Q: What chemical problem does this site on nucleoside-diphosphate kinase from Oricola pose?

A: It mixes nonpolar side chains with acidic and basic ones, so a binder must cover greasy surface without leaving charges stranded. All structures and binding effects here come from scoring modelled interfaces, and none is measured.

Q: The target is: MRHDKCLLTTKDFAMLESMLDRGPHISDSWRALLRRKVNSAEIVFRDDVPPDVVTLNSRVRFRVDDGRPEVRVLSHGCTSLPVGLSLPLTSPTGLALLGSRENQVTIIEDDEGRPVRIFVEKVLYQPEAAHREQLEAVERLSPQSRRSGFKVISGGLSPERSPRSGNRLCPGGSDDPGPSAA

The starting binder, a 65-residue minibinder, is: SNKIYLQFIAEKDGHYAYVFYDENRKEYVIEFNEVDPNDVERAKSYDAAKQYLKDRGYEIVYVAQ

Co-folded model of the target and the binder:
């Protein structure tokens, strides 16, 4: 079994493969790392990614060569986040972190060919996991979700311009022989 | 072994869609970059996935292989 596992969501894999085909020419070592990840990655759907995997837009605490912990958000490119908060995939460190798991070490090369160790301490925020938790919370509130029509009503409730919403907003609540039942 | 295969990437006004073949389910999965991960679409064929996206104004910008 290989030690440097790379586990990518479908979206993250598609982005890396596209970068390999048409992306910027950062450096030969950067492209070699990119090719290694694309060729060795295991792909999972976003709903199936374990929460301890670094995905795009994850907030990650990590160390470089036993240095101080750093906390960054992995980004595809320029963002509105302050410099020092984001870590782009065009950096060797950013690329190394993508697809890594908590407690995993990835070895990359610096500009002089020397090994650099990237250690993932903690995935502080993973968008995919946060989304699953939000969805599970909505499901646990099924009566509230059903009454508000959480997903449906946001389409049907938004409207002061939805004159037909009465028949779906009032299923049992207007089963009196009132006008809405007609 | 990885049983999910990228087929193509499509784009509309800076929004991306990614089409994968799921070998276990024998179907194509269409994922949208900035849409809820639960809002994937499934198609029985490559051409059906392609047509679904073309009908919604997407253009293919990358074909895997």
């Amino acid at each position: 079994m290989r030690h440097d596992k790379c586990l990518l969501t479908t979206k993250d894999f598609a982005m890396l493969e596209s970068m390999l085909d048409r992306g910027p020419h950062i450096s030969d070592s950067w492209r070699a790392l990119l090719r290694r990840k694309v060729n060795s990655a295991e792909i999972v759907f976003r709903d199936d990614v374990p929460p301890d995997v670094v995905t795009l837009n994850s907030r990650v605490r990590f160390r470089v060569d036993d240095g101080r912990p750093e906390v960054r958000v992995l980004s595809h490119g320029c963002t509105s986040l302050p410099v020092g908060l984001s870590l782009p995939l065009t950096s060797p460190t950013g690329l190394a972190l993508l697809g890594s798991r908590e407690n995993q070490v990835t070895i990359i090369e610096d500009d002089e060919g020397r090994p650099v160790r990237i250690f993932v301490e903690k995935v502080l925020y993973q968008p995919e996991a946060a989304h699953r938790e939000q969805l599970e919370a909505v499901e646990r509130l099924s009566p509230q979700s059903r009454r508000s029509g959480f997903k449906v009503i946001s389409g049907g409730l938004s409207p002061e311009r939805s004159p037909r919403s009465g028949n779906r907003l009032c299923p049992g609540g207007s089963d009196d022989p009132g006008p809405s039942a007609a | 072994s990885n049983k999910i295969y990228l087929q193509f990437i499509a784009e509309k006004d800076g929004h991306y869609a990614y089409v994968f073949y799921d070998e276990n389910r024998k179907e194509y999965v269409i994922e949208f970059n900035e849409v809820d991960p639960n809002d994937v679409e499934r198609a029985k064929s490559y051409d059906a996935a392609k047509q679904y996206l073309k009908d919604r104004g997407y253009e293919i910008v990358y074909v895997a292989q």

How do they meet?

A: Mostly through the binder's strands. Its Leu6 and Phe20 lie against the target helix bearing Phe13 and Ala14, while its Ile4, Asp22 and Val29 meet target Phe45. Binder Glu31 pairs with target Thr10 and Arg46, and binder Tyr62 with target Glu17. Each trial edits the incumbent, the best design so far.

Q: Is the D36N/N38Q variant predicted to bind worse?

A: No, about equally, so the starting design stays. In a binder loop, Asn36 still touches target His131 but loses the aspartate's hydrogen bond, while the longer Gln38 gains one to target Asp47. The changes may offset each other.

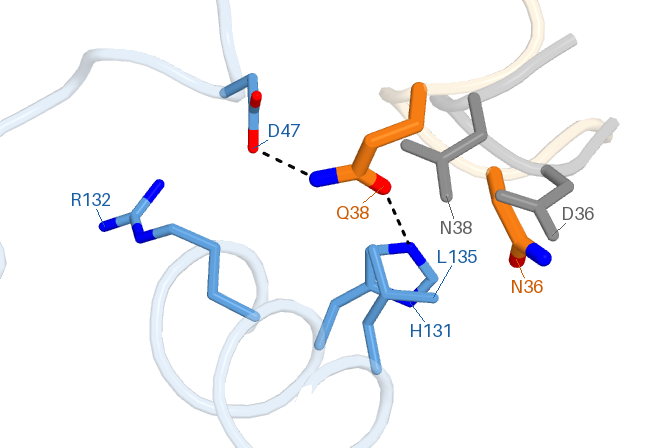
D36N/N38Q near target Asp47, His131 and Leu135, with old side chains gray, new ones orange and target residues blue. These views use one predicted model apiece and draw its polar contacts as dashes; the text goes by what most predictions agree on, which may be fewer bonds.

Q: Does I4L/N33E favour or disfavour binding?

A: It favours binding in the prediction and becomes the incumbent. Leu4, on the first strand, covers target Ile43, Val44 and Phe45 as isoleucine did, and loop position 33 still only grazes the target. The pose shifts and binder Phe20 now reaches target Ile43. Snugger nonpolar packing may explain the gain, but neither edit can be credited alone.

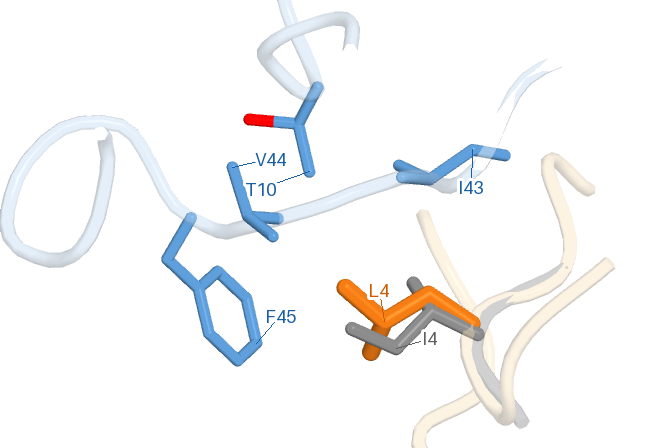
I4L beside target Ile43, Val44 and Phe45.

Q: Does F20D/Y52H strengthen the binder's hold?

A: No, predicted binding gets far weaker, with no reliable pose. Phe20, on the second strand, sits against target Thr10, Phe13, Ala14 and Ile43, whereas helix residue Tyr52 hardly reaches the target. Trading that ring for a small, charged group is the likelier cause.

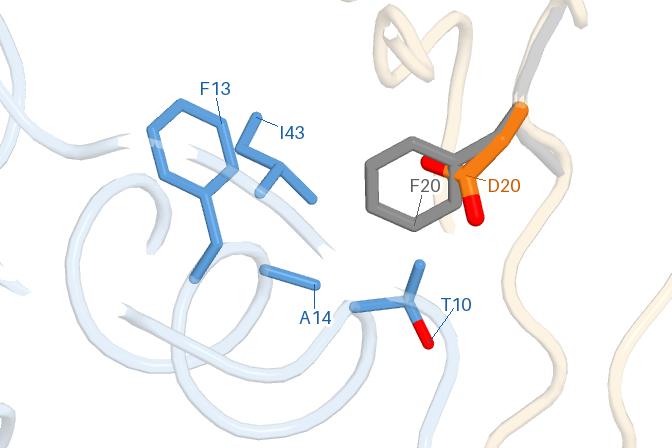
F20D overlaid on the earlier pose, near target Thr10, Phe13, Ala14 and Ile43.

Q: Does F20M/E41D make it stick better?

A: No, modelled binding is far worse, and the binder again lacks a dependable placement. Methionine is nonpolar but flexible, so the site may need a broad, rigid ring. The shortening of binder Glu41, which rested on target Arg164, could also contribute.

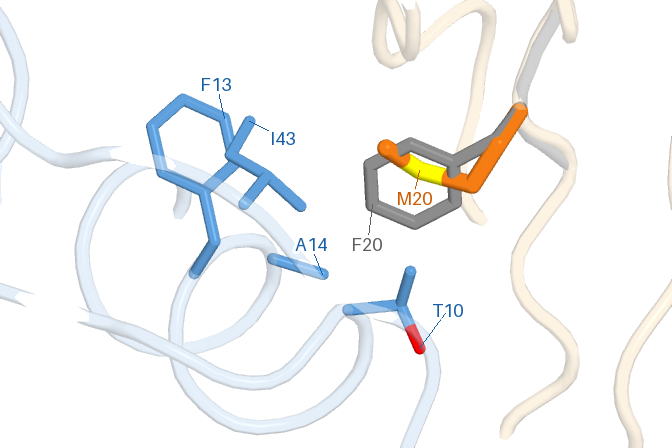
F20M overlaid on the earlier pose, near target Thr10, Phe13, Ala14 and Ile43.

Q: Is binding worse or better with S1N/V29I?

A: Worse, by prediction. Ile29, on the third strand, meets target Phe45 as valine did, and the binder's first residue remains peripheral. The pose moves, but the contacts offer no clear explanation.

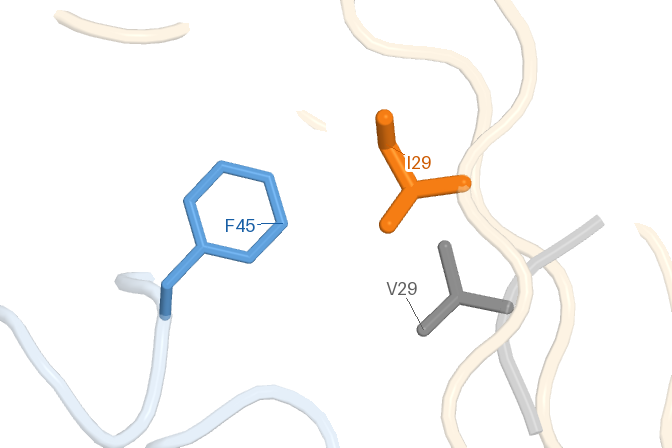
V29I beside target Phe45.

Q: Will E33W/Y62R bind worse?

A: No, about equally in the model, though in a different pose. Trp33 lies against target Lys11 and Ala14, where glutamate had little contact. Arg62 forms a salt bridge with target Glu17, replacing tyrosine's hydrogen bond and its packing on Glu17 and Asp21. The incumbent stays.

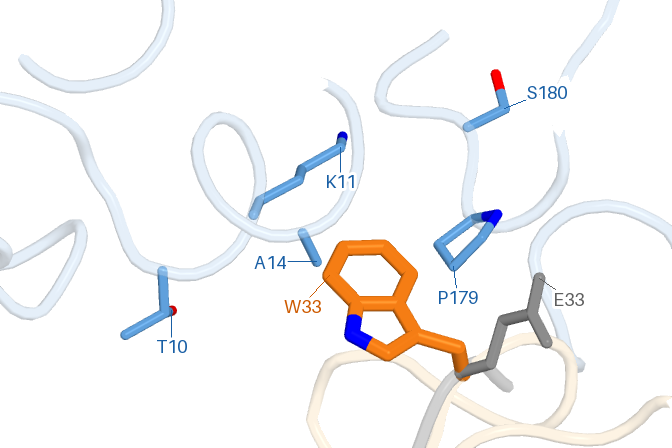
E33W near target Thr10, Lys11 and Ala14.

Q: Does Y18F/N38D favour or disfavour binding?

A: It is predicted to do neither. Binder Phe18 keeps tyrosine's packing on target Lys11 and Ala14, suggesting the hydroxyl is dispensable. Asp38 brings a like charge near target Asp47, perhaps balanced by binder Asp36 hydrogen-bonding to target His131.

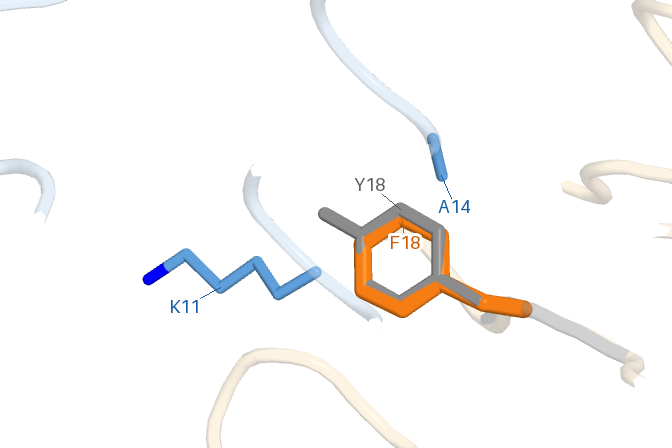
Y18F beside target Lys11 and Ala14.

Q: Does L4M/F20N strengthen the hold?

A: No, computed binding is far weaker, and no trustworthy pose emerges. Both replaced residues packed around target Ile43. Small, polar asparagine probably cannot stand in for the ring, though methionine's share is unknown.

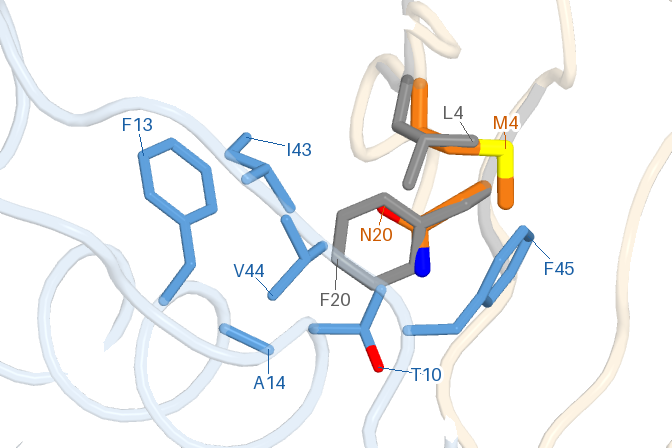
L4M/F20N overlaid on the earlier pose, near target Phe13, Ile43 and Phe45.

Q: Does L4E/R25Q improve binding?

A: No, it worsens predicted binding. In a different pose, Glu4 gives up leucine's packing on target Ile43, Val44 and Phe45 for a salt bridge with Arg46. Loop residue Gln25 scarcely touches the target. The ion pair apparently fails to repay the lost nonpolar contact.

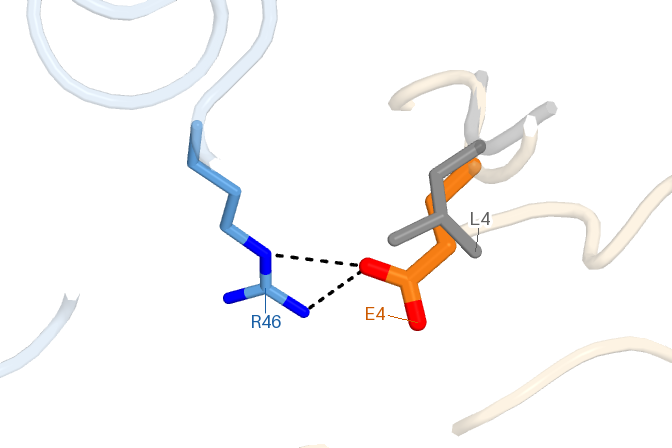
L4E beside target Arg46.

Q: Worse or better with E31D/A48N?

A: Worse, in the model. Asp31, on the third strand, keeps the hydrogen bond to target Thr10 and the salt bridge with Arg46, and helix position 48 has no stable contact either way. The shorter acid may pull the pose out of place, but the contacts do not settle it.

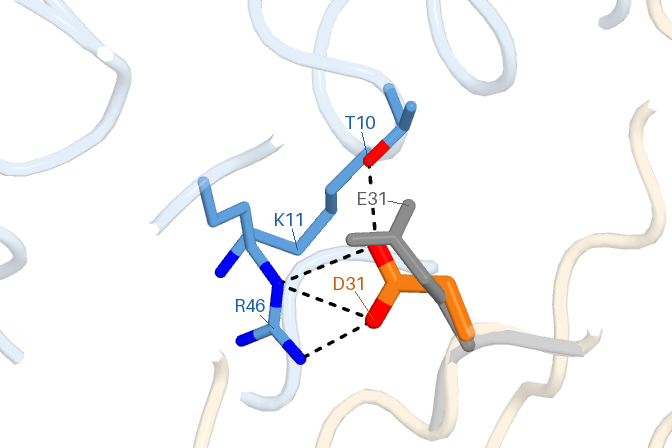
E31D near target Thr10, Lys11 and Arg46.

Q: Is R56D/A64D going to bind worse?

A: Yes, it is predicted to. Asp56, in the binder's helix, gains a salt bridge with target Arg164 where arginine had no lasting contact. However, Asp64 puts a negative charge near target Glu17, which alanine only brushed. That repulsion may outweigh the gain.

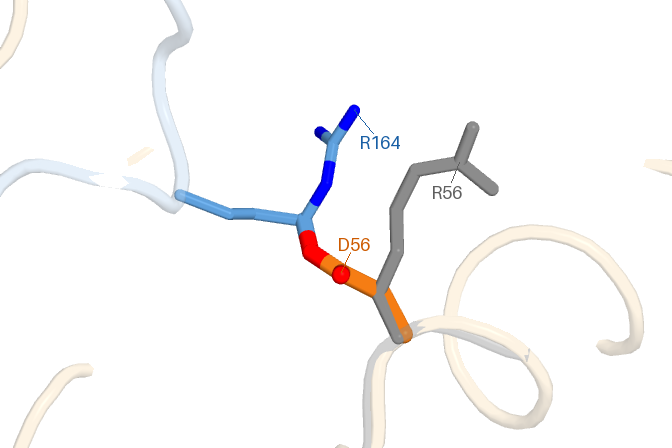
R56D beside target Arg164.

Q: How does E33Q/A64R affect binding?

A: It disfavours binding in the prediction. Binder Gln33 gains a backbone hydrogen bond to target Arg46, and Arg64 forms a salt bridge with target Glu17. These contacts do not explain the loss. Since both charges at position 64 appear in poorer designs, repulsion cannot be the whole story there.

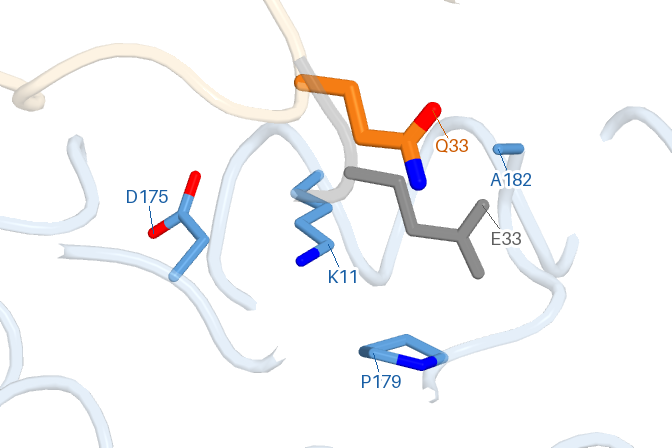
E33Q near target Lys11, Asp175 and Pro179.

Q: Does E31V/A48E strengthen the hold?

A: No, modelled binding gets weaker. Val31 touches target Phe45 but cannot make glutamate's polar links to Thr10 and Arg46, and Glu48 stays off the interface. The backbone hydrogen bond to Arg46 also passes from binder Phe32 to Glu34. Glutamate's reach and charge may both matter, although each variant at 31 also changes position 48.

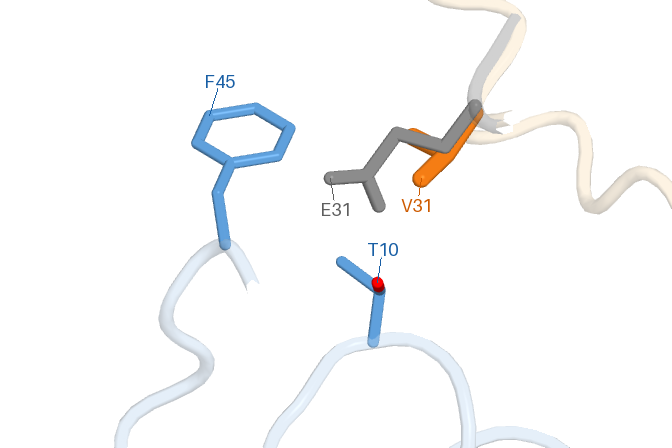
E31V near target Thr10 and Phe45.

Q: Does L6F/D22Y make it stick better?

A: Yes, it improves predicted binding and becomes the incumbent. Phe6 lays a larger surface against target Phe13, Ala14 and Glu17, where leucine sat. Tyr22 packs against target Phe45, which aspartate was by now only skimming. As the pose shifts, binder Tyr16 reaches target Pro171, and binder Tyr62 trades a hydrogen bond to target Glu17 for packing on Ser18 and Arg22. Fuller aromatic coverage plausibly helps, though the edits are not separated.

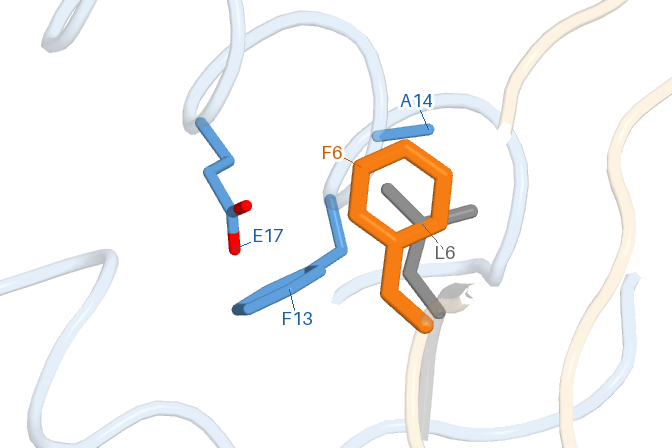
L6F beside target Phe13, Ala14 and Glu17.

Q: Worse or better with Y16L/V35L?

A: Neither; predicted binding is about unchanged. Leu16 loses tyrosine's contact with target Pro171, and loop residue Leu35 merely brushes target Arg46, as valine did. The proline contact seems to matter little.

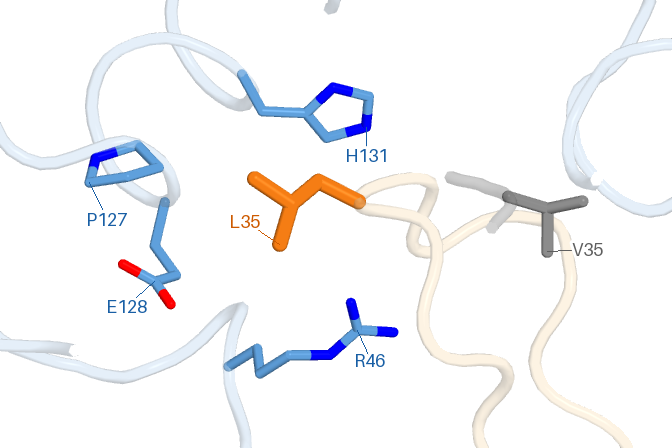
V35L near target Arg46, Glu128 and His131.

Q: Will L4V/F20K bind worse?

A: Yes, far worse by prediction, with no credible pose. Valine shortens the side chain covering target Ile43, Val44 and Phe45, while lysine brings a flexible, charged chain to the ring's site by Phe13. The common thread with the other collapses is the loss of binder Phe20.

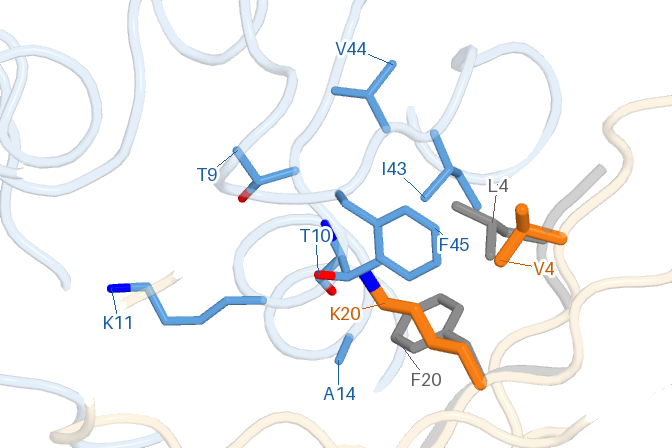
L4V/F20K overlaid on the earlier pose, near target Ala14, Ile43 and Phe45.

Q: Which design is best overall?

A: The one carrying I4L/N33E and L6F/D22Y. It is predicted to bind far better than the start, with a confidently modelled interface.

Its sequence is: SNKLYFQFIAEKDGHYAYVFYYENRKEYVIEFEEVDPNDVERAKSYDAAKQYLKDRGYEIVYVAQ

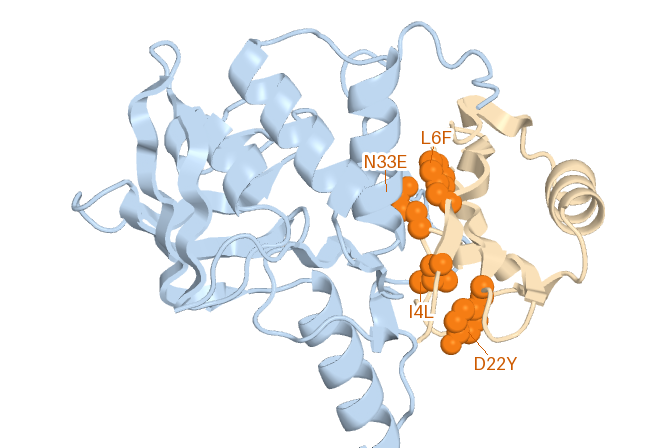
The final complex, with the target pale blue, the binder pale orange and side chains that differ from the start as orange spheres.

Q: What does this target want from a binder?

A: The predictions favour a nonpolar, largely aromatic sheet face over target Phe13, Ala14, Ile43 and Phe45. Binder Phe20 looks central, since every design replacing it loses its pose, albeit always with a second edit. Around it, the favoured set is leucine at 4, rings at 6 and 22, and valine at 29. At the polar rim, the predictions favour binder Glu31 for target Thr10 and Arg46. Binder Tyr62 meets target Glu17 and Asp21, though a variant with arginine there fares similarly, and positions 16, 18, 36 and 38 seem tolerant.

The predictions argue against losing the ring at 20, putting charge into the nonpolar patch, shortening or neutralising Glu31, and placing charged residues at 64. A new salt bridge alone is no sign of better predicted binding.